# Side-chain replacements in a nanobody directed at rat RGS18

A phenylalanine in a short loop between helices is the landmark of the site considered here, on the RGS domain of rat regulator of G-protein signaling 18 (RGS18). Nearby lie helical glutamates and a longer, largely polar loop.

Target sequence: SFDKLLSHRDGVDAFTRFLKTEFSEENIEFWVACEDFKKCTEPQQLILKAKSIYEKFIKNDAPKEVNLDFHTKEVITKSIAQPTLHSFDAAQSRVCQLMEHDSYKRFLKSEIYLHLI

Starting nanobody (VHH) sequence: QVQLQESGGGLVQPGGSLRLSCAASGFFSKDIPSSWVRQAPGEGREWVSYIRRREDETYYADSVKGRFTIARDNVKNTLYLLMDSLKSDDTAVYYCARKFRELLPDGGRRFFVVWGQGTQVTVSS

Predicted starting complex, target first:
Amino acid sequence: SFDKLLSHRDGVDAFTRFLKTEFSEENIEFWVACEDFKKCTEPQQLILKAKSIYEKFIKNDAPKEVNLDFHTKEVITKSIAQPTLHSFDAAQSRVCQLMEHDSYKRFLKSEIYLHLI
Amino acid sequence: QVQLQESGGGLVQPGGSLRLSCAASGFFSKDIPSSWVRQAPGEGREWVSYIRRREDETYYADSVKGRFTIARDNVKNTLYLLMDSLKSDDTAVYYCARKFRELLPDGGRRFFVVWGQGTQVTVSS
């Protein structure tokens, strides 16, 4: 399953290599960054990590901008100064669904996946 | 609809040089993130080089670093790959891929990738 793939480092690495061939690696990189963000225990570090994720993946013309609807981006933008551990949950879920219902299905038929198993 | 056409491939001796071009038609945009990908016979696709929105944000696979240069001409809407010191291992079909951006009516953003048809590069003695 997709959840099982994402639970293994080798699985995430293989899927990342596959997404690079489709120019969509920002999706898995964003997902991983959000997982790492949720492990943060220091309030000042939380603010810095949230700003880093925003600058890299969320704001218009970010270097690794992910596909998000306006509402989701606006909520993040308004909350970025005082983030919580949940600040990116909606965006992460949306990006995860996009990967699961599209890229993941093609990955299962790829040489990269077939050599992994 | 957007179409990409590669050109500039051919047969070349080891140590030689080629310049590949990838012209875009049907959509005009600046600073389009773009890449070159190659596929050798019987192999999977290999990422070669990538240029982001800023011209100084270029990336190269280790196998080509120092020998290949990616460049983008926004006026001609064309992506280039300058290949020097070619080796037999560089033999492949080279594809360009460019990631276009579309603003949606709701204010959201959609990114989509267009692929070219490929151009053959053959390096042989």

All structures and effects on binding are computed from a model's assessment of the predicted interface, not measured. Each candidate is built on and compared with the reference, the best design up to that point. Replacements are always in the binder, and numbering is sequential along each chain rather than by an antibody scheme.

## R110W

R110W, in CDR3, is predicted to destabilize the complex. Neither the starting nanobody nor this candidate can be placed reliably on the target, so contacts cannot explain the result. The starting design remains the reference.

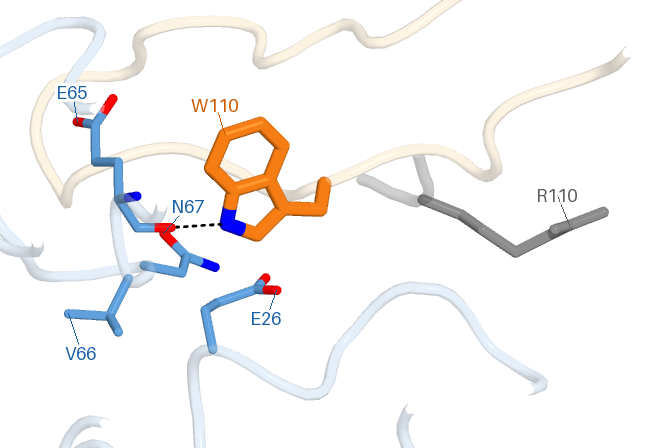
R110W near target E26, E65, V66 and N67, with the old binder overlaid on the new pose, the old side chain in gray, the new in orange and target residues in blue. Each close-up shows one of several predicted models, with close polar atoms joined by dashes; only those that persist from model to model count as bonds in the text.

## G108R

Computed binding goes up with G108R. The binder, previously without a dependable placement, now rests this CDR3 arginine against target L68 and D69. A long, positive side chain plausibly suits a leucine and an aspartate, to which glycine offers little. The candidate becomes the reference.

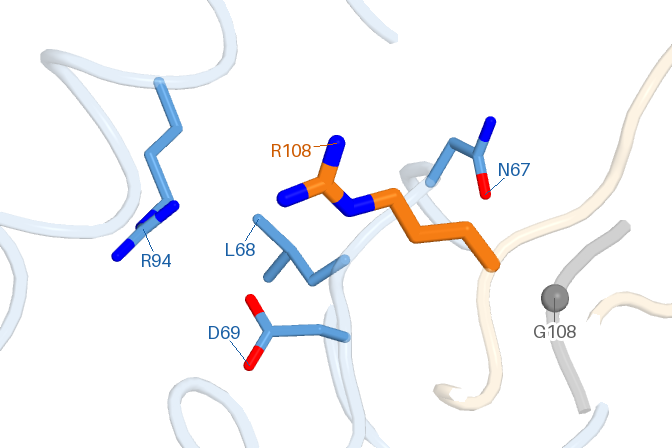
G108R beside target N67, L68, D69 and R94, with the old binder overlaid on the new pose.

## D31T/D106G

Predicted affinity falls sharply with D31T/D106G. In the reference, binder D106 in CDR3 lies against target D69 and forms a backbone-to-backbone hydrogen bond with target F70, whereas binder D31 in CDR1 has no consistent contact. The candidate has no well-defined placement. Position 106 is the likelier cause, although the two replacements are not separated, and neither is kept.

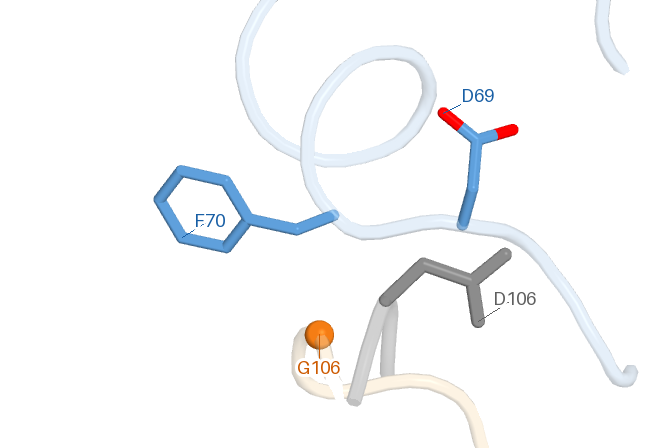
D106G with target D69 and F70.

## L103P/R109F

The CDR3 pair L103P/R109F is predicted to stabilize the complex. Binder position 103 has no lasting contact before or after. Binder R109 forms a salt bridge with target E65 and a hydrogen bond to the target V66 backbone, but also sits near the like charge of target K73. F109 retains only the hydrogen bond from its own backbone to target N67.

Elsewhere, binder R108 and F111 settle against target N67, while target F23 gains binder V113 and loses binder Y50. Relief of repulsion or a loop stiffened by proline could account for the gain. Both replacements are carried forward.

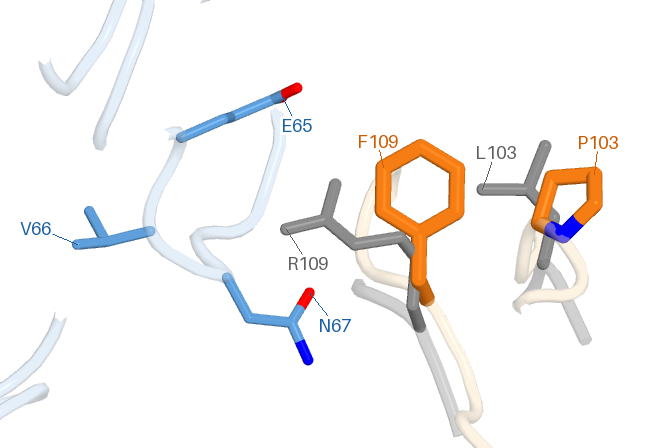
L103P/R109F with target E65, V66 and N67.

## S34N/F109L

With S34N/F109L, computed binding goes down steeply. In the reference, binder S34 in CDR1 only grazes target F23, and binder F109 bonds to target N67 through its backbone. Leucine could in principle do the same, yet the candidate no longer docks in a reliable way. Altered loop shape is a possible reason that the contacts cannot confirm. The reference stands.

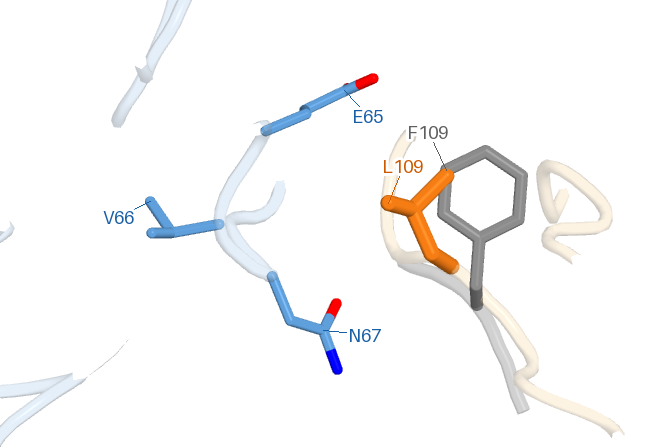
F109L with target E65, V66 and N67.

## R108D

R108D is predicted to destabilize the complex strongly. The arginine lies along target N67, L68 and D69, despite the nearby positive charge of target R94. Aspartate exchanges this packing for a hydrogen bond to the target F70 backbone, and binder D106 and F109 lose their backbone hydrogen bonds. A short acid appears poorly matched to a stretch containing target D69, and R108 stays.

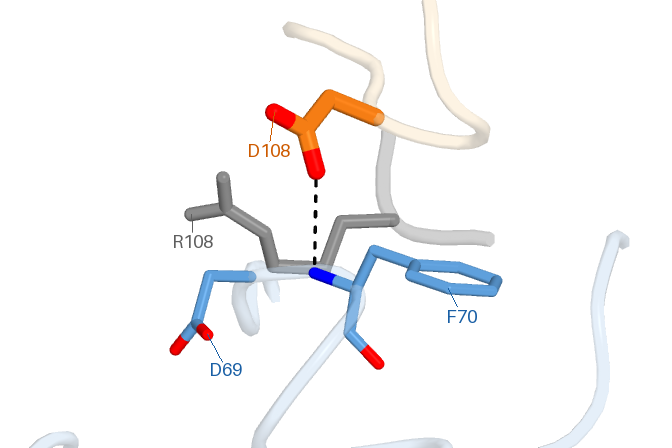
R108D near target D69 and F70, with the old binder superimposed on the new pose.

## P33L/Y50Q

Predicted affinity rises markedly with P33L/Y50Q. Binder position 33, in CDR1, contacts target F23 as either proline or leucine. In CDR2, Y50 leans on target K20, whereas Q50 hydrogen-bonds to target E25.

The surroundings also shift. Framework V37 and W47 meet target F23 and K20, respectively, and binder R52 bonds to the target P63 backbone. Binder R54 releases target D61 and P63, and binder K99 stops packing against target F23. Better enclosure of the aromatic ring and the new polar pairing may both contribute. This candidate becomes the reference.

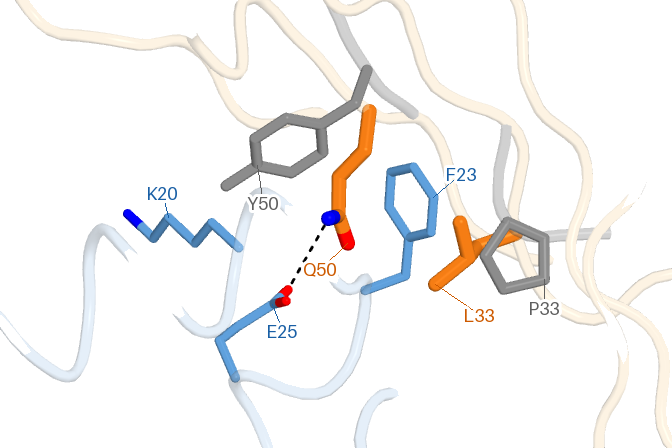
P33L/Y50Q with target K20, F23 and E25.

## D106I/R108Y

D106I/R108Y brings a large drop in computed binding. Binder D106 and R108 together hold the target segment from N67 to F70, and with isoleucine and tyrosine in their places the whole pose becomes uncertain. Bulky, uncharged residues may fit this segment badly, though their separate effects are unknown. Both are discarded.

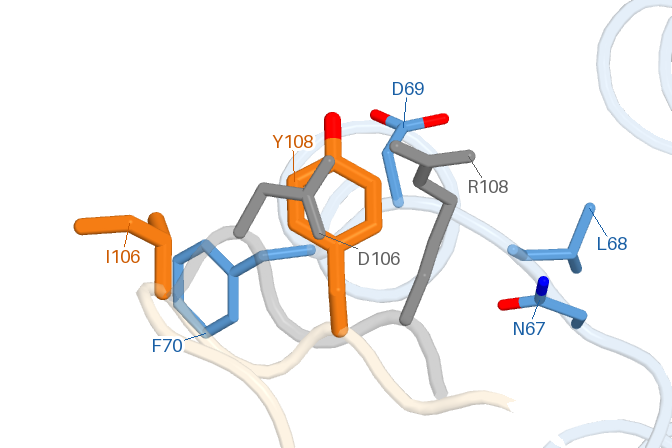
D106I/R108Y with target N67, L68, D69 and F70.

## R108Q

Predicted affinity falls substantially with R108Q. Glutamine still touches target L68 and D69 but no longer covers N67. Binder F109 gains packing on target E65 and N67, while binder E57, Y59 and D106 lose theirs on target P63, K64 and D69, respectively. Polarity alone seems insufficient without arginine's reach or charge, and the reference is unchanged.

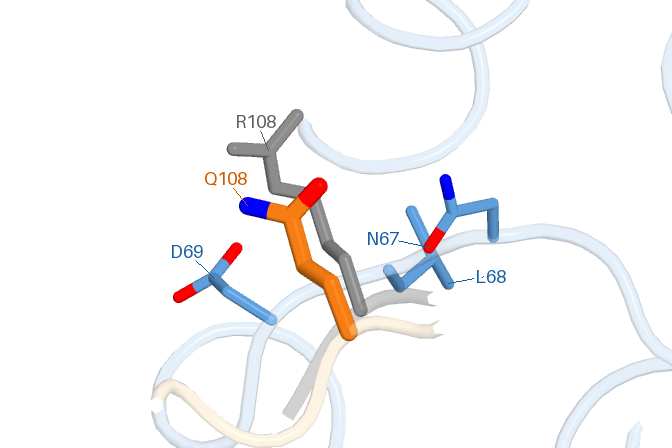
R108Q with target N67, L68 and D69.

## R53K

R53K, in CDR2, leaves computed binding essentially unchanged. The arginine only brushes target D61, whereas lysine forms a salt bridge with it. The new pairing may simply offset the cost of removing water from the two charges. The reference keeps R53.

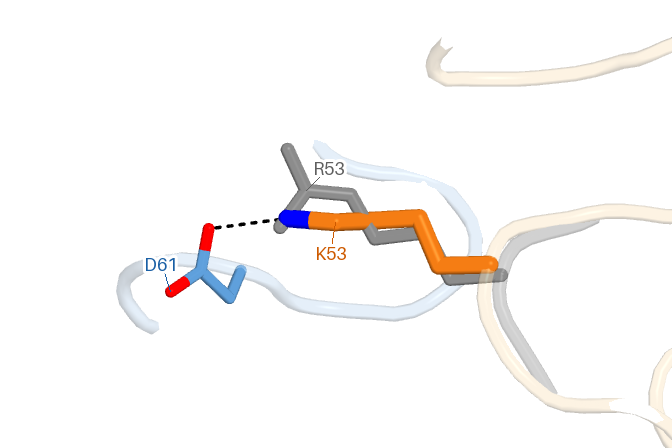
R53K with target D61.

## D106L

D106L is predicted to destabilize the complex severely. Leucine keeps neither the contact with target D69 nor the backbone hydrogen bond to target F70. Binder R108 also lifts off target N67 and L68, and added packing by binder F109 does not compensate. Because a side-chain replacement removes a backbone bond, aspartate probably helps set the shape of CDR3. D106 is retained.

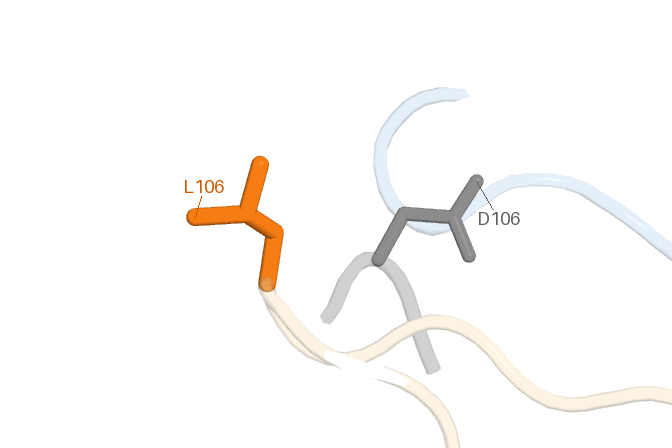
D106L, with the old binder overlaid on the new pose and no target residue drawn.

## P105F/F109N

Computed binding goes down with P105F/F109N in CDR3. Binder position 105 skims target F70 in both designs, and position 109 keeps its backbone bond to target N67. The contacts therefore leave the decline unexplained, and the pair is not adopted.

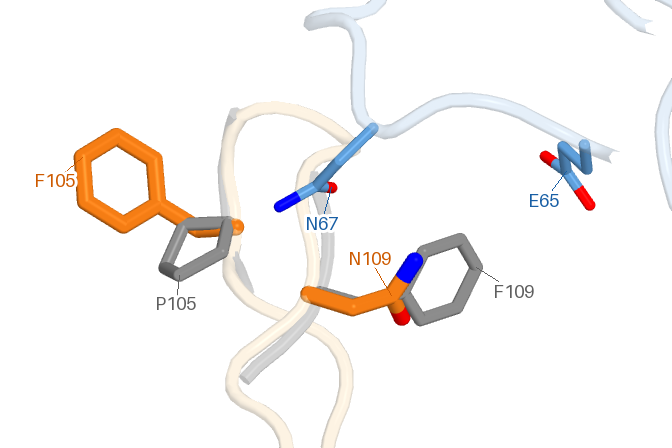
P105F/F109N with target E65 and N67.

## R108N

With R108N, predicted affinity falls. Like aspartate, asparagine bonds to the target F70 backbone instead of lying along N67, L68 and D69. Binder K30 gains a salt bridge to target D61, but binder R52 loses one to target E26, and binder E57 and Y59 leave target P63 and K64. A short residue here seems to shift the wider interface, and the arginine stays.

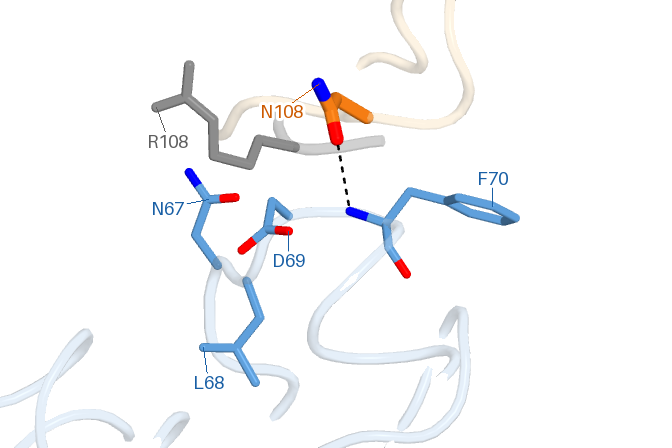
R108N with target N67, L68, D69 and F70.

## D106G/R108N

The combination D106G/R108N is predicted to destabilize the complex. Binder G106 gives up the aspartate's hold on target D69 and F70 for a glancing contact with F70, whose backbone again bonds to binder N108. The packing supplied by R108 disappears, as does the bond from binder F109 to target N67. The new hydrogen bond apparently cannot make up for these losses, and the reference holds.

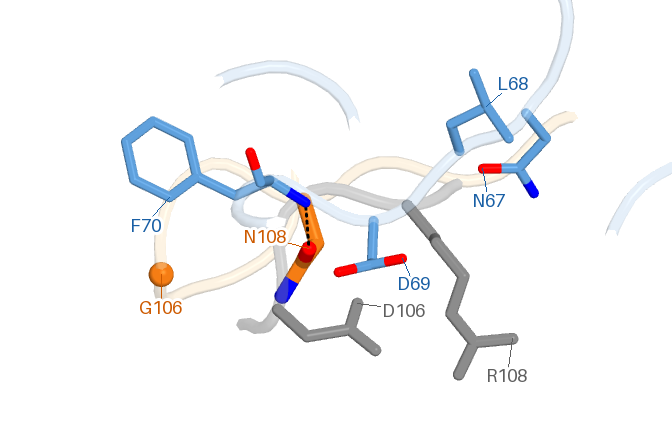
D106G/R108N with target N67, L68, D69 and F70.

## F109Q/V113A

Computed binding goes down sharply with F109Q/V113A in CDR3. Binder A113 still touches target F23, but Q109 loses the backbone bond to target N67. Binder D106 lets go of target D69 and F70, and binder R108 of target N67. This suggests a loosened CDR3, although thinner cover over target F23 may also matter. Neither replacement is kept.

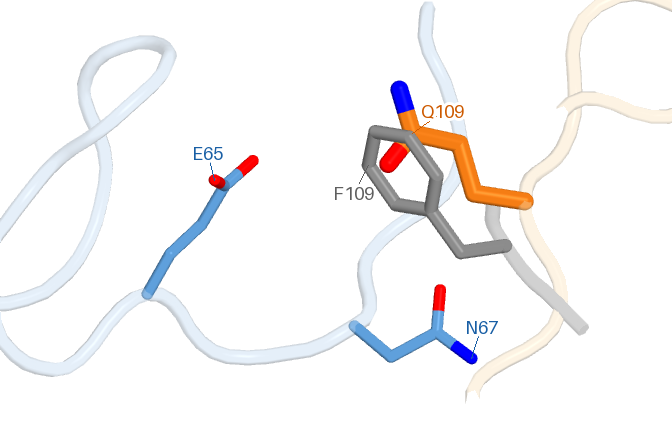
F109Q with target E65 and N67.

## S35N/F111W

Predicted affinity falls by a wide margin with S35N/F111W. Binder position 35, in CDR1, contacts target F23 with either side chain. In CDR3, F111 rests on target N67, which W111 scarcely reaches. Both new residues are larger and may crowd their surroundings, but neither is tested alone. The pair is rejected.

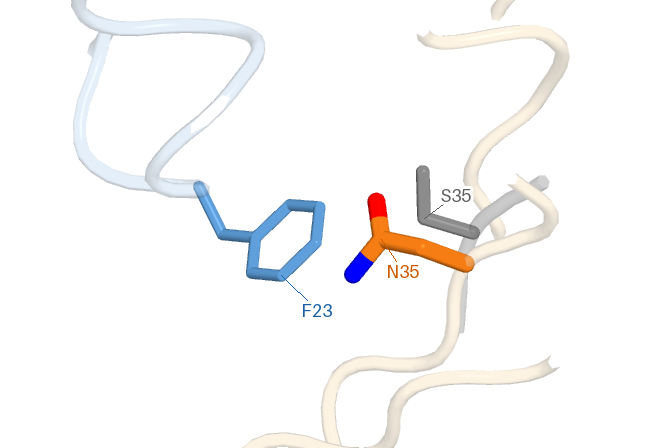
S35N with target F23.

## P33L/Y50Q/L103P/G108R/R109F

The best design overall carries these five replacements. Its predicted affinity is far above that of the starting nanobody, and its interface is modelled with confidence.

Final sequence: QVQLQESGGGLVQPGGSLRLSCAASGFFSKDILSSWVRQAPGEGREWVSQIRRREDETYYADSVKGRFTIARDNVKNTLYLLMDSLKSDDTAVYYCARKFREPLPDGRFRFFVVWGQGTQVTVSS

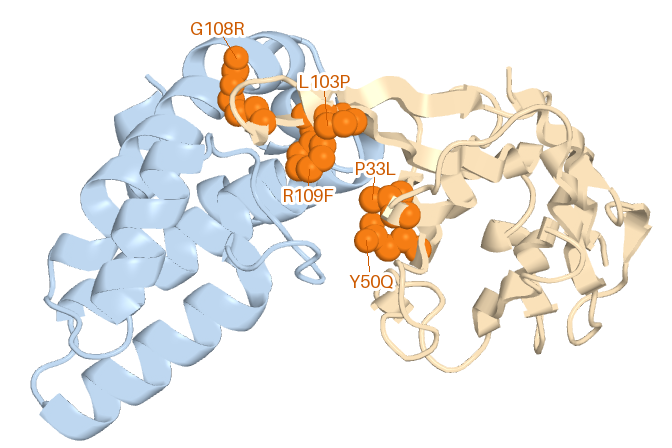
The whole final complex, with the target in pale blue, the binder in pale orange and side chains that differ from the start as orange spheres.

The predictions favor a mostly hydrophobic pocket around target F23, formed by binder L33, S35, V37, A97, V113 and W115, with W47 against target K20 and T21. They pair the nearby target acids with hydrogen-bonding or positive binder residues: Q50 with E25, R52 with E25 and E26, K99 with E26, and R101 with D61 and E65. An extra salt bridge from binder position 53 brings no computed benefit.

Against the target segment from N67 to F70, single replacements give the clearest guidance. The predictions favor a long, positive arginine at binder position 108 over glycine, aspartate, asparagine or glutamine, and aspartate at 106 over leucine. Phenylalanines at 109 and 111 also appear preferred, though only from paired replacements. The changes to avoid, on these predictions, are those that shorten R108 or disturb the backbone hydrogen bonds of binder positions 106 and 109, and possibly those that add bulk at 35 and 111.